# Stepwise mutation of an antibody Fv against an ArnR1-like protein

The target is an ArnR1-like winged helix-turn-helix domain-containing protein from the TACK group.

Target sequence, possibly a single domain: MSAVVDETHAVARKILARLSVEPLHVRDVWKLAVQDSCGVRKAVTVFYWLRDQGFIRKTCQDYCAPYELTEKGRHFYIALN

Starting Fv, numbered sequentially along each chain: VH: QVQLQESGPGLVAPSQSLSITCTVSGFSLTSLPVNWVRQPPGKGLEWLGMIWEEGTTNYNSALKSRLSISKDNSKSQVFLKMNSLHTDDTARYYCARDYAMIMDYWGQGTTLTVSS VL: DIVLTQSPASLSASVGETVTITCRASGNIEKSLAWYQQKQGKSPQLLVYYASLLEDGVPSRFSGSGSGTQYSLKINSLQPDDFGSYYCQHAFSNALTFGGGTKLEIK

A model of the two together, with the target as the first chain:
């Protein structure tokens, strides 16, 4: 696979690792990107990609609701490790 | 290239209803939310509400009883409706794209004057 | 609801000066703060997000800082094009809130 796919999966792994510990608000993606030394805009793009793939979902219908892993997302995270 | 453009009636009488349309391009309404913001002449910005990509809405609590936001994904249009207009509703009305809690692209805005 | 208080409400400064605008939140907003510039007759434009991250295309003379309840926007070496109004905005809760704005006039 291309270096772009490898980088995307590396960023996805970091996001999913944090979600395996606790739910994340969308605002925390900026914090995660800064703390884990990944590209800030890339982290948000990958976060939305994870949502679109059904790997993560909001815990309720609230603008600031945190996201959680779905069963599909948990299986994907295991596969990345 | 992301663009948003508002269009509305310009002048409306008190007690009537307002309808403003935001037409978007460069992104899909199924992917990102859109916010509505207004600015009375000479005053600051006031958030009115938003519509999420899945179609649910949040509103400014002070205005909630008079506001309705809806969209047509296939036409790339977001609609703001406001009932029971007052002269205090005179303002420039903007739509703006929401990207992870920030408004990164704004329309040019459209002016609404509420006057008899 | 979290309230944002901007100060000063207005200021005048000369080209080449450095100015600082502040935004105080009534509660911890965990760096969930953006800064917008609005030039006369124009739409707001995003300058800074997550308190300190600069939007693409914004000159490096702009910088944001802060955490908790205290935030600042600093403009080094003011240019004539920098005059206008500046707004902070948070989205920490279910409602977005803007600060009251700061009008920057160039002498």
């Amino acid at each position: 696979m291309s270096a772009v796919v490898d980088e995307t999966h590396a960023v996805a792994r970091k996001i999913l690792a944090r979600l395996s510990v606790e739910p994340l608000h969308v605002r925390d993606v900026w914090k995660l990107a800064v703390q884990d030394s990944c590209g800030v805009r890339k982290a948000v793009t990958v976060f939305y990609w994870l949502r679109d793939q059904g790997f993560i979902r909001k815990t309720c219908q609230d603008y600031c609701a945190p996201y959680e892993l779905t069963e599909k997302g948990r299986h994907f995270y295991i596969a990345l490790n | 290239q992301v663009q948003l453009q508002e269009s509305g009636p310009g002048l409306v009488a008190p007690s009537q209803s307002l309808s403003i349309t935001c037409t978007v391009s460069g992104f899909s309404l199924t992917s990102l939310p859109v916010n509505w913001v207004r600015q009375p002449p000479g005053k600051g910005l006031e958030w009115l509400g938003m519509i999420w990509e899945e179609g649910t809405t949040n509103y400014n609590s002070a205005l909630k009883s008079r506001l309705s936001i809806s969209k047509d994904n296939s036409k790339s249009q977001v609609f703001l409706k406001m009932n029971s207009l007052h002269t205090d509703d005179t303002a420039r009305y903007y739509c703006a794209r929401d990207y992870a809690m920030i408004m990164d692209y704004w329309g040019q805005g459209t002016t609404l004057t509420v006057s008899s | 609801d979290i309230v944002l208080t901007q100060s000063p409400a207005s200021l005048s400064a000369s080209v080449g000066e450095t100015v600082t605008i502040t935004c105080r939140a009534s509660g911890n907003i965990e760096k969930s703060l953006a800064w917008y510039q609005q030039k006369q007759g124009k739409s707001p434009q995003l300058l800074v997000y997550y308190a300190s991250l600069l939007e693409d295309g914004v000159p490096s003379r702009f910088s944001g800082s802060g955490s908790g309840t205290q935030y600042s926007l600093k403009i080094n070496s003011l240019q004539p094009d920098d005059f206008g109004s500046y707004y902070c905005q948070h989205a920490f809760s279910n409602a977005l809130t803007f600060g009251g704005g700061t009008k920057l006039e160039i002498k």

Every structure and binding outcome here comes from computation rather than experiment.

## Step 1: VH M101S + VL F92D

This pair is predicted to be tolerated, without benefit, so the starting design remains the incumbent. In CDR-H3, VH Met101 rests against target Val26 and Tyr63, while the shorter serine keeps only Tyr63. In CDR-L3, aspartate gives up the packing of VL Phe92 on target Arg27. Neither lost contact appears essential.

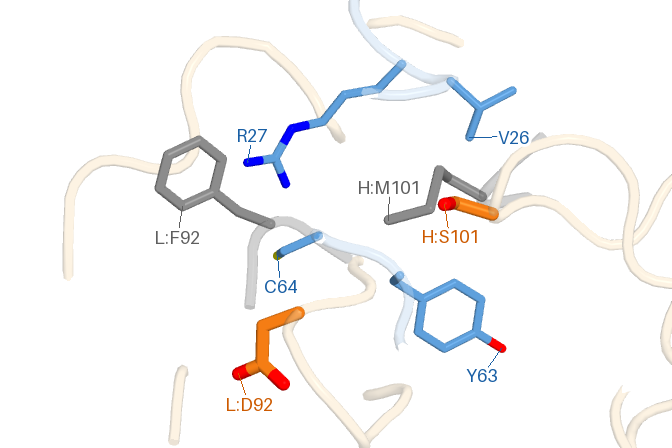
VH M101S + VL F92D near target Val26, Arg27, Tyr63 and Cys64, with old side chains gray, new ones orange and target residues blue. The close-ups each come from a single predicted structure, whose polar contacts are dashed; the description keeps to bonds found in a majority of the models.

## Step 2: VH Y99D + VL S93M

These mutations are expected to hurt badly, and the variant cannot be placed reliably on the target. VH Tyr99 covers target Val44 and Tyr48, a hydrophobic helix surface that probably suits a small, charged aspartate poorly. VL Ser93 is peripheral, though methionine there may contribute.

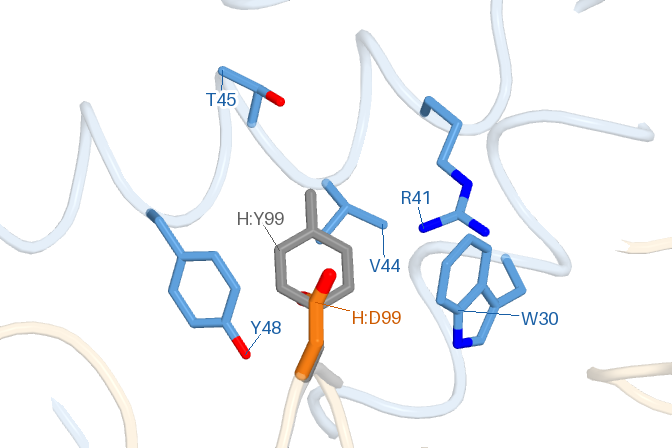
VH Y99D, overlaid on the incumbent's pose, near target Arg41, Val44 and Tyr48.

## Step 3: VH A100I + VL S32W

The result is a far poorer predicted binder with an uncertain binding mode. VH Ala100 nestles against target Trp30 and Val44 and hydrogen-bonds to Tyr48 through its backbone. VL Ser32 only brushes target Arg27. Both replacements add bulk, so crowding is plausible at either site.

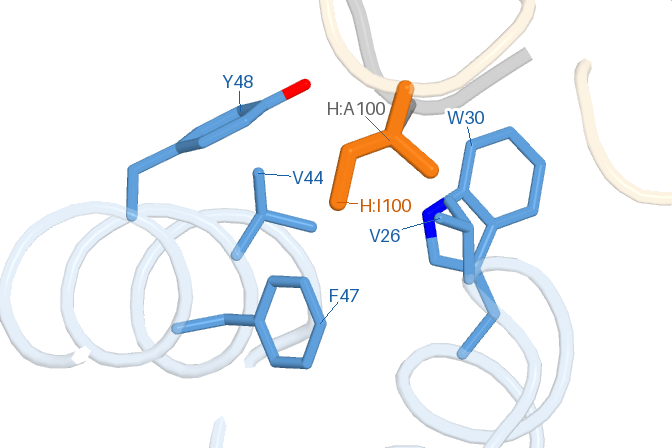
VH A100I near target Trp30, Val44 and Tyr48.

## Step 4: VL Y50E + VL S93W

The combination is predicted to be severely damaging and yields no trustworthy complex. In CDR-L2, VL Tyr50 lies against target Trp30 and Lys31. Glutamate might complement the lysine but cannot replace a ring's packing, and tryptophan may be too large for VL position 93.

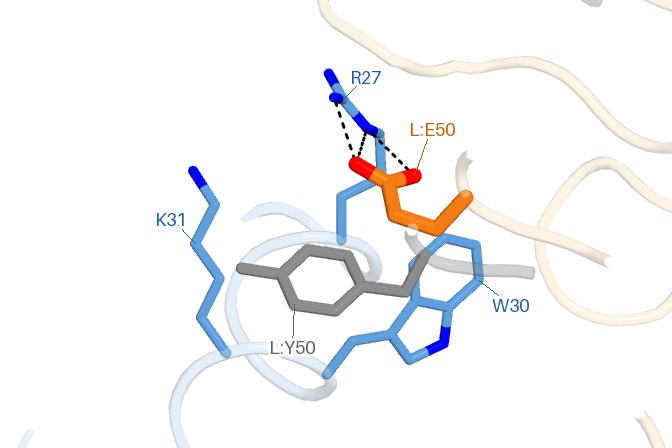
VL Y50E near target Arg27, Trp30 and Lys31.

## Step 5: VH N58Y + VH M101E

This variant is a better predicted binder and becomes the incumbent. In CDR-H2, VH Asn58 merely grazes target Tyr63, whereas the longer tyrosine hydrogen-bonds to the backbone of target Gln61. VH Glu101 keeps Tyr63 but releases Val26, and VL Phe92 leaves target Arg27. The added bond may explain the gain, although neither mutation is tested alone.

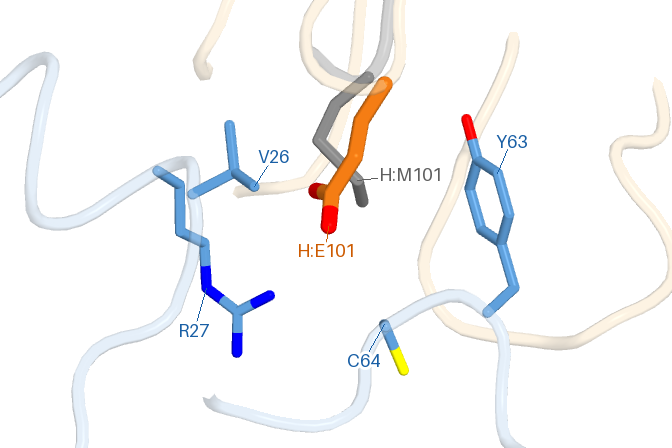
VH M101E near target Val26, Arg27, Tyr63 and Cys64.

## Step 6: VH L32I + VH Y99A

A large loss of binding is predicted, with no dependable structure. The incumbent's VH Tyr99 packs against target Arg41, Val44 and Tyr48 and hydrogen-bonds to Thr45 and the Arg41 backbone. Alanine's methyl group can replace little of that. Isoleucine's different branching could also disturb the fit of VH Leu32, in CDR-H1, against target Tyr48.

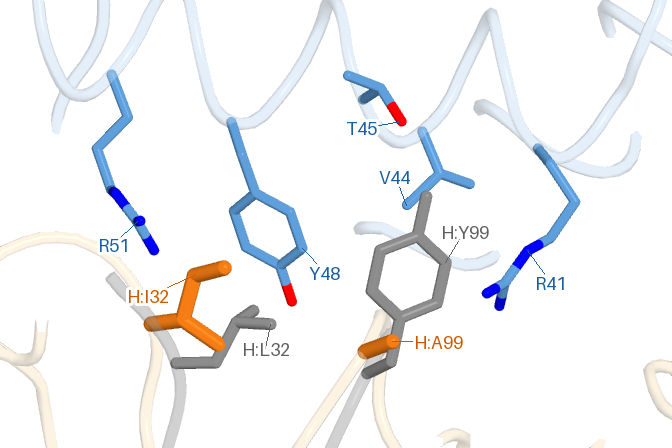
VH L32I + VH Y99A near target Arg41, Val44, Thr45 and Tyr48.

## Step 7: VH Y99I + VL A91G

The pair is expected to hurt and is dropped. VH Ile99 preserves packing on target Val44 and Tyr48 but loses Arg41 and the tyrosine's hydrogen bonds, suggesting that hydrophobicity without reach is insufficient. VL position 91 stays at the fringe of target Tyr63 and Cys64.

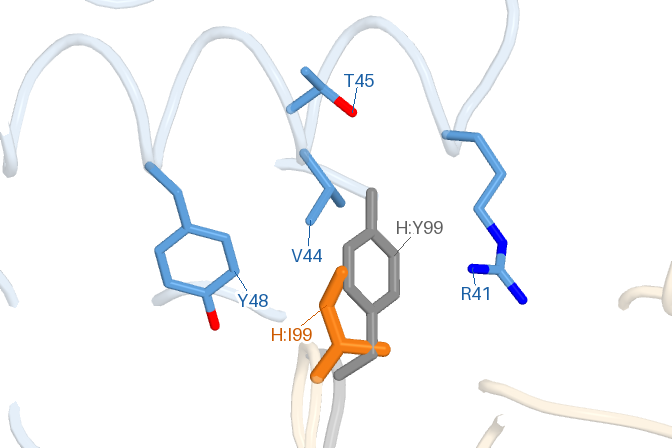
VH Y99I near target Arg41, Val44, Thr45 and Tyr48.

## Step 8: VH D98W + VL E30T

Heavy damage is predicted, and the Fv finds no convincing placement. VH Asp98 packs against and hydrogen-bonds to target Tyr63, while VL Glu30, in CDR-L1, forms a salt bridge with target Arg27. Both carboxylates disappear, and either loss could matter, as could tryptophan's bulk.

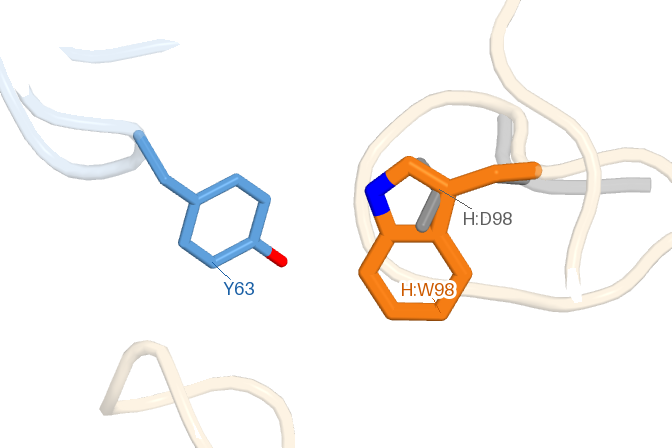
VH D98W beside target Tyr63.

## Step 9: VL S93P + VL N94I

Predicted binding is essentially unchanged, so the incumbent stays. Isoleucine forfeits the hydrogen bonds from VL Asn94 to target Asp62 and the Tyr63 backbone, and the VL Glu30 salt bridge also goes. Perhaps in compensation, VL Pro93 comes closer than serine, packing on Asp62 and making a main-chain hydrogen bond with Tyr63.

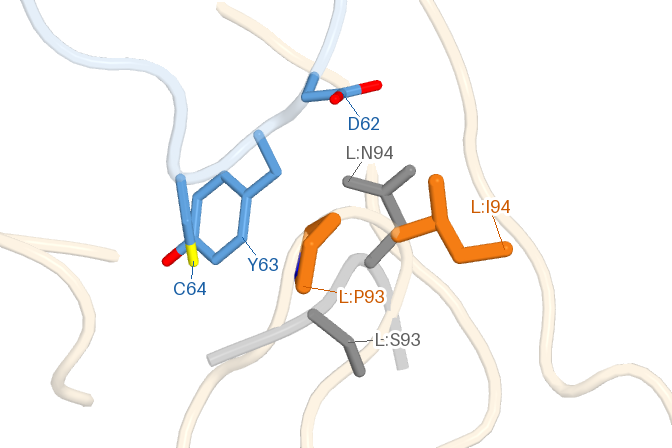
VL S93P + VL N94I near target Asp62, Tyr63 and Cys64.

## Step 10: VH W52L + VL A91G

These mutations are predicted to be advantageous, and both enter the incumbent. VH Trp52 spans target Gln61, Asp62 and Tyr63, but leucine touches only Tyr63, and VL Gly91 remains marginal. Elsewhere, VH Glu101 and VL Phe92 gain packing on target Arg27, as does VL Asn94 on Asp62. Smaller side chains may let neighboring loops settle closer.

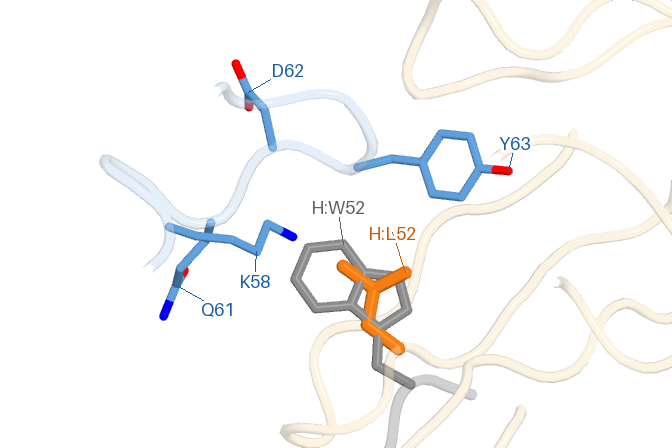
VH W52L near target Gln61, Asp62 and Tyr63.

## Step 11: VH S31T + VH Y99W

The variant is about as good a predicted binder as the incumbent and is not kept. VH Thr31 retains serine's backbone hydrogen bond to target Arg51. VH Trp99 still covers target Arg41, Val44 and Tyr48 but loses Trp30 and the tyrosine's hydrogen bonds. Its broader ring may offset those losses.

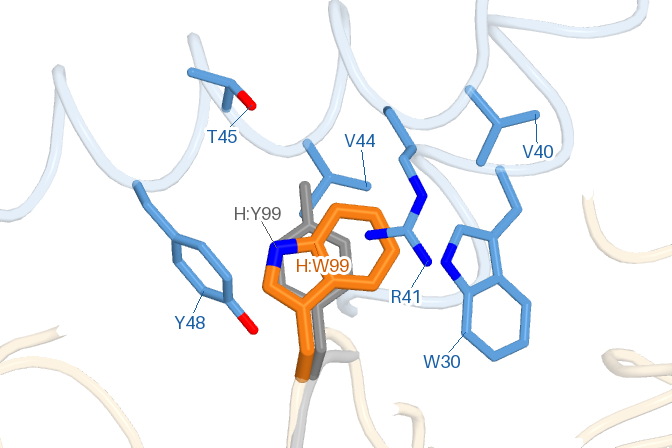
VH Y99W near target Trp30, Arg41, Val44, Thr45 and Tyr48.

## Step 12: VH S31T + VH L32Y

Both are predicted to be tolerated together, but the incumbent stands. VH Thr31 adds packing on target Tyr48 and a hydrogen bond to Asp52, while VH Tyr32 meets Tyr48 just as leucine does. The contacts do not explain why no gain follows.

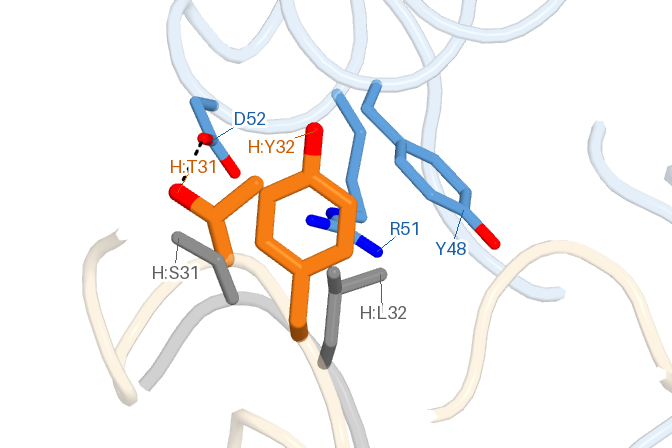
VH S31T + VH L32Y near target Tyr48, Arg51 and Asp52.

## Step 13: VH Y99W + VL F92H

This combination is expected to help and is carried forward. VH Trp99 again covers target Arg41, Val44 and Tyr48, while VL His92 only skims the Arg27 that phenylalanine packs against. VH Glu101 trades its salt bridge with Arg27 for packing on target Val26 and Cys64. Since Y99W brings no gain in step 11, histidine may contribute indirectly, but the differing partner mutations leave this unsettled.

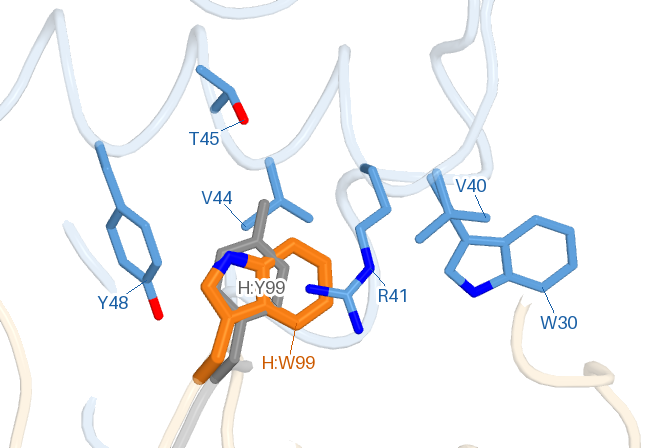
VH Y99W near target Val40, Arg41, Val44 and Tyr48.

## Step 14: VL G91M + VL L96I

A much poorer predicted binder results. VL Met91 reaches target Tyr63 and makes a backbone hydrogen bond to Arg27, but VL Ile96 loses leucine's hold on Tyr63. VL Glu30 and VL Tyr50 both let go of Arg27. The added bulk may shift the interface, at a cost that new salt bridges to target Lys58 do not repay.

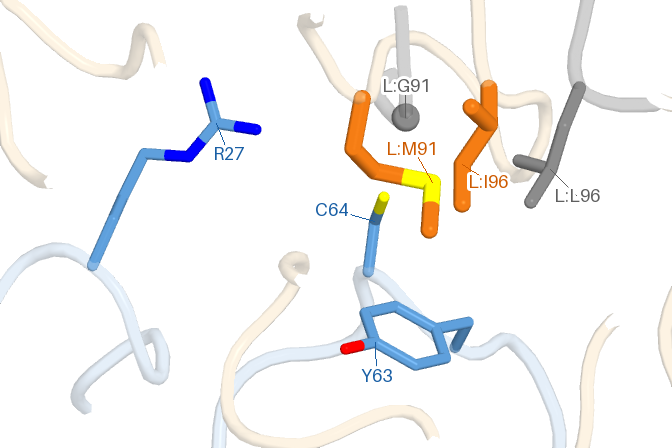
VL G91M + VL L96I near target Arg27, Tyr63 and Cys64.

## Step 15: VH D104G + VL Y50F

The mutations are predicted to be damaging and are discarded. Glycine removes the salt bridge between VH Asp104 and target Arg41. Without its hydroxyl, the ring at VL position 50 keeps target Trp30 but exchanges Arg27 for Lys31. The lost charge pair is a plausible cause, though either change could contribute.

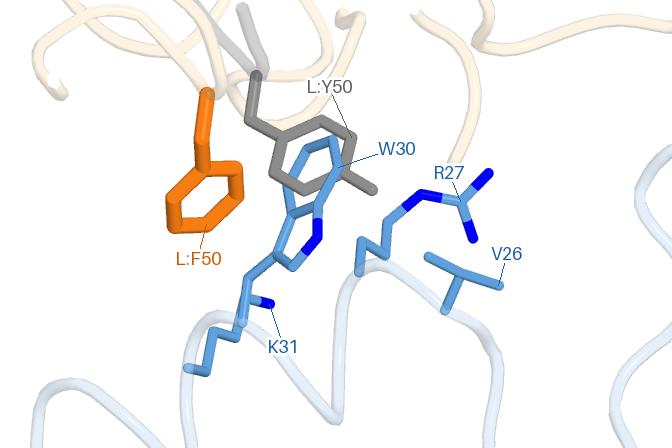
VL Y50F near target Arg27, Trp30 and Lys31.

## Step 16: VL E55R + VL N94Y

This pair is expected to hurt severely. VL Glu55 forms a salt bridge with target Arg41, and arginine puts a like charge there instead. VL Tyr94 loses asparagine's bonds to target Asp62 and Tyr63. Those bonds are also lost in the neutral step 9, which hints at repulsion or tyrosine's size as the problem.

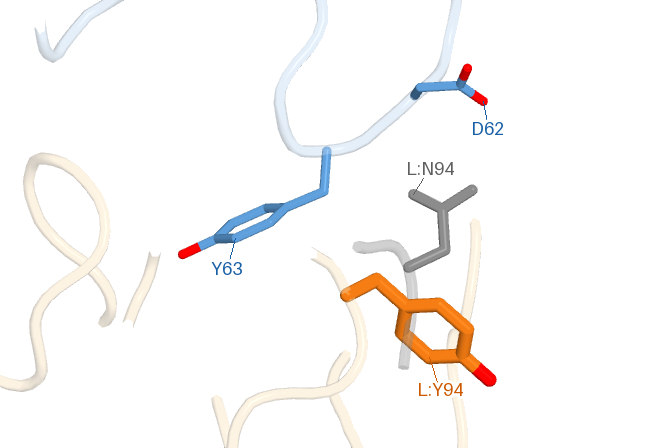
VL N94Y near target Asp62 and Tyr63.

## Step 17: VH D104K + VL Y50F

Predicted binding falls far below the incumbent's. VL Phe50 behaves as in step 15, but VH Lys104 replaces the salt bridge with a positive charge beside target Arg41. The two variants differ only here, so lysine is predicted to be more damaging than glycine, most likely through repulsion.

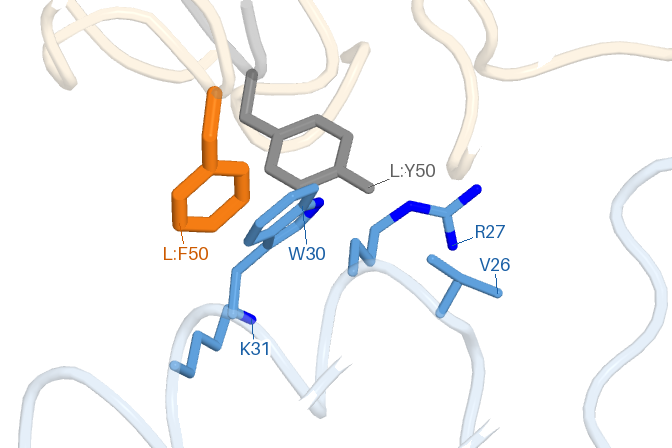
VL Y50F near target Val26, Arg27, Trp30 and Lys31.

## Step 18: VH S31F + VL G91F

The variant is a far poorer predicted binder and is set aside. VH Phe31 keeps the backbone bond to target Arg51 and adds packing on Tyr48. VL Phe91 reaches target Tyr63 and Cys64, which glycine hardly meets, while VH Glu101 loses Val26 and Cys64. As in step 14, bulk at VL position 91 may displace more useful contacts.

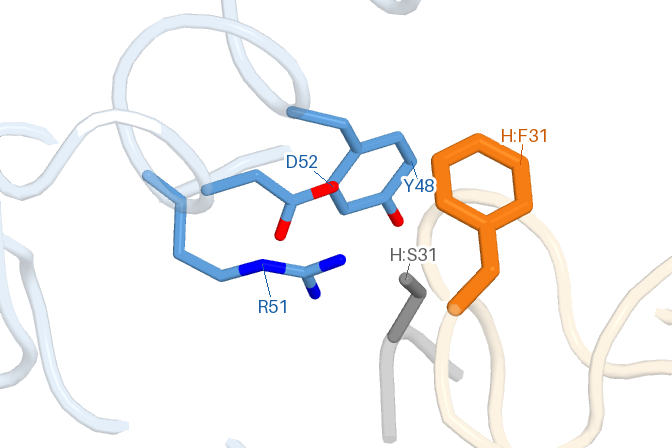
VH S31F near target Tyr48, Arg51 and Asp52.

## The resulting Fv and what the predictions favor

The best design comes from step 13 and carries VH W52L + N58Y + Y99W + M101E and VL A91G + F92H. It is a far better predicted binder than the start, with a confidently modelled interface.

Final sequence: VH: QVQLQESGPGLVAPSQSLSITCTVSGFSLTSLPVNWVRQPPGKGLEWLGMILEEGTTYYNSALKSRLSISKDNSKSQVFLKMNSLHTDDTARYYCARDWAEIMDYWGQGTTLTVSS VL: DIVLTQSPASLSASVGETVTITCRASGNIEKSLAWYQQKQGKSPQLLVYYASLLEDGVPSRFSGSGSGTQYSLKINSLQPDDFGSYYCQHGHSNALTFGGGTKLEIK

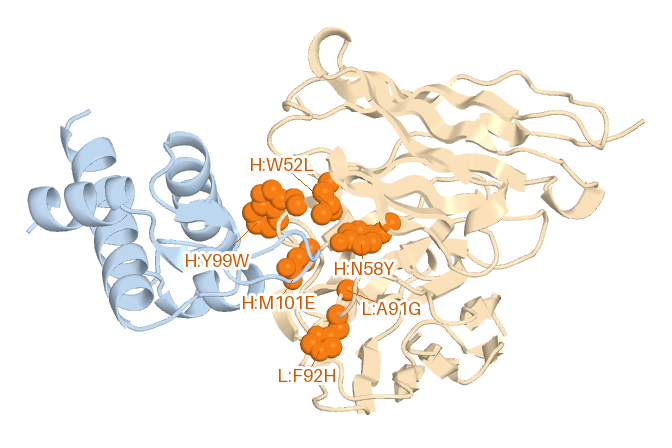
The final complex, with the target pale blue, the binder pale orange and mutated side chains as orange spheres.

On the target's helices, the predictions favor a large aromatic at VH position 99 over Arg41, Val44 and Tyr48, with small VH Ala100 alongside and VL Tyr50 against Trp30. They favor acids facing the target's arginines: VH Asp104 and VL Glu55 at Arg41, VH Glu53 at Arg51 and VL Glu30 at Arg27.

At the target's loop, the preferred design surrounds Tyr63 with VH Met50, Leu52, Asp98 and Glu101 and VL Leu96, while VH Tyr58 hydrogen-bonds to the target's Gln61 backbone.

Because every step pairs mutations, most single-position preferences remain inferences. The predictions argue against positive charge near target Arg41, small or aliphatic residues at VH position 99, and bulk at VL position 91.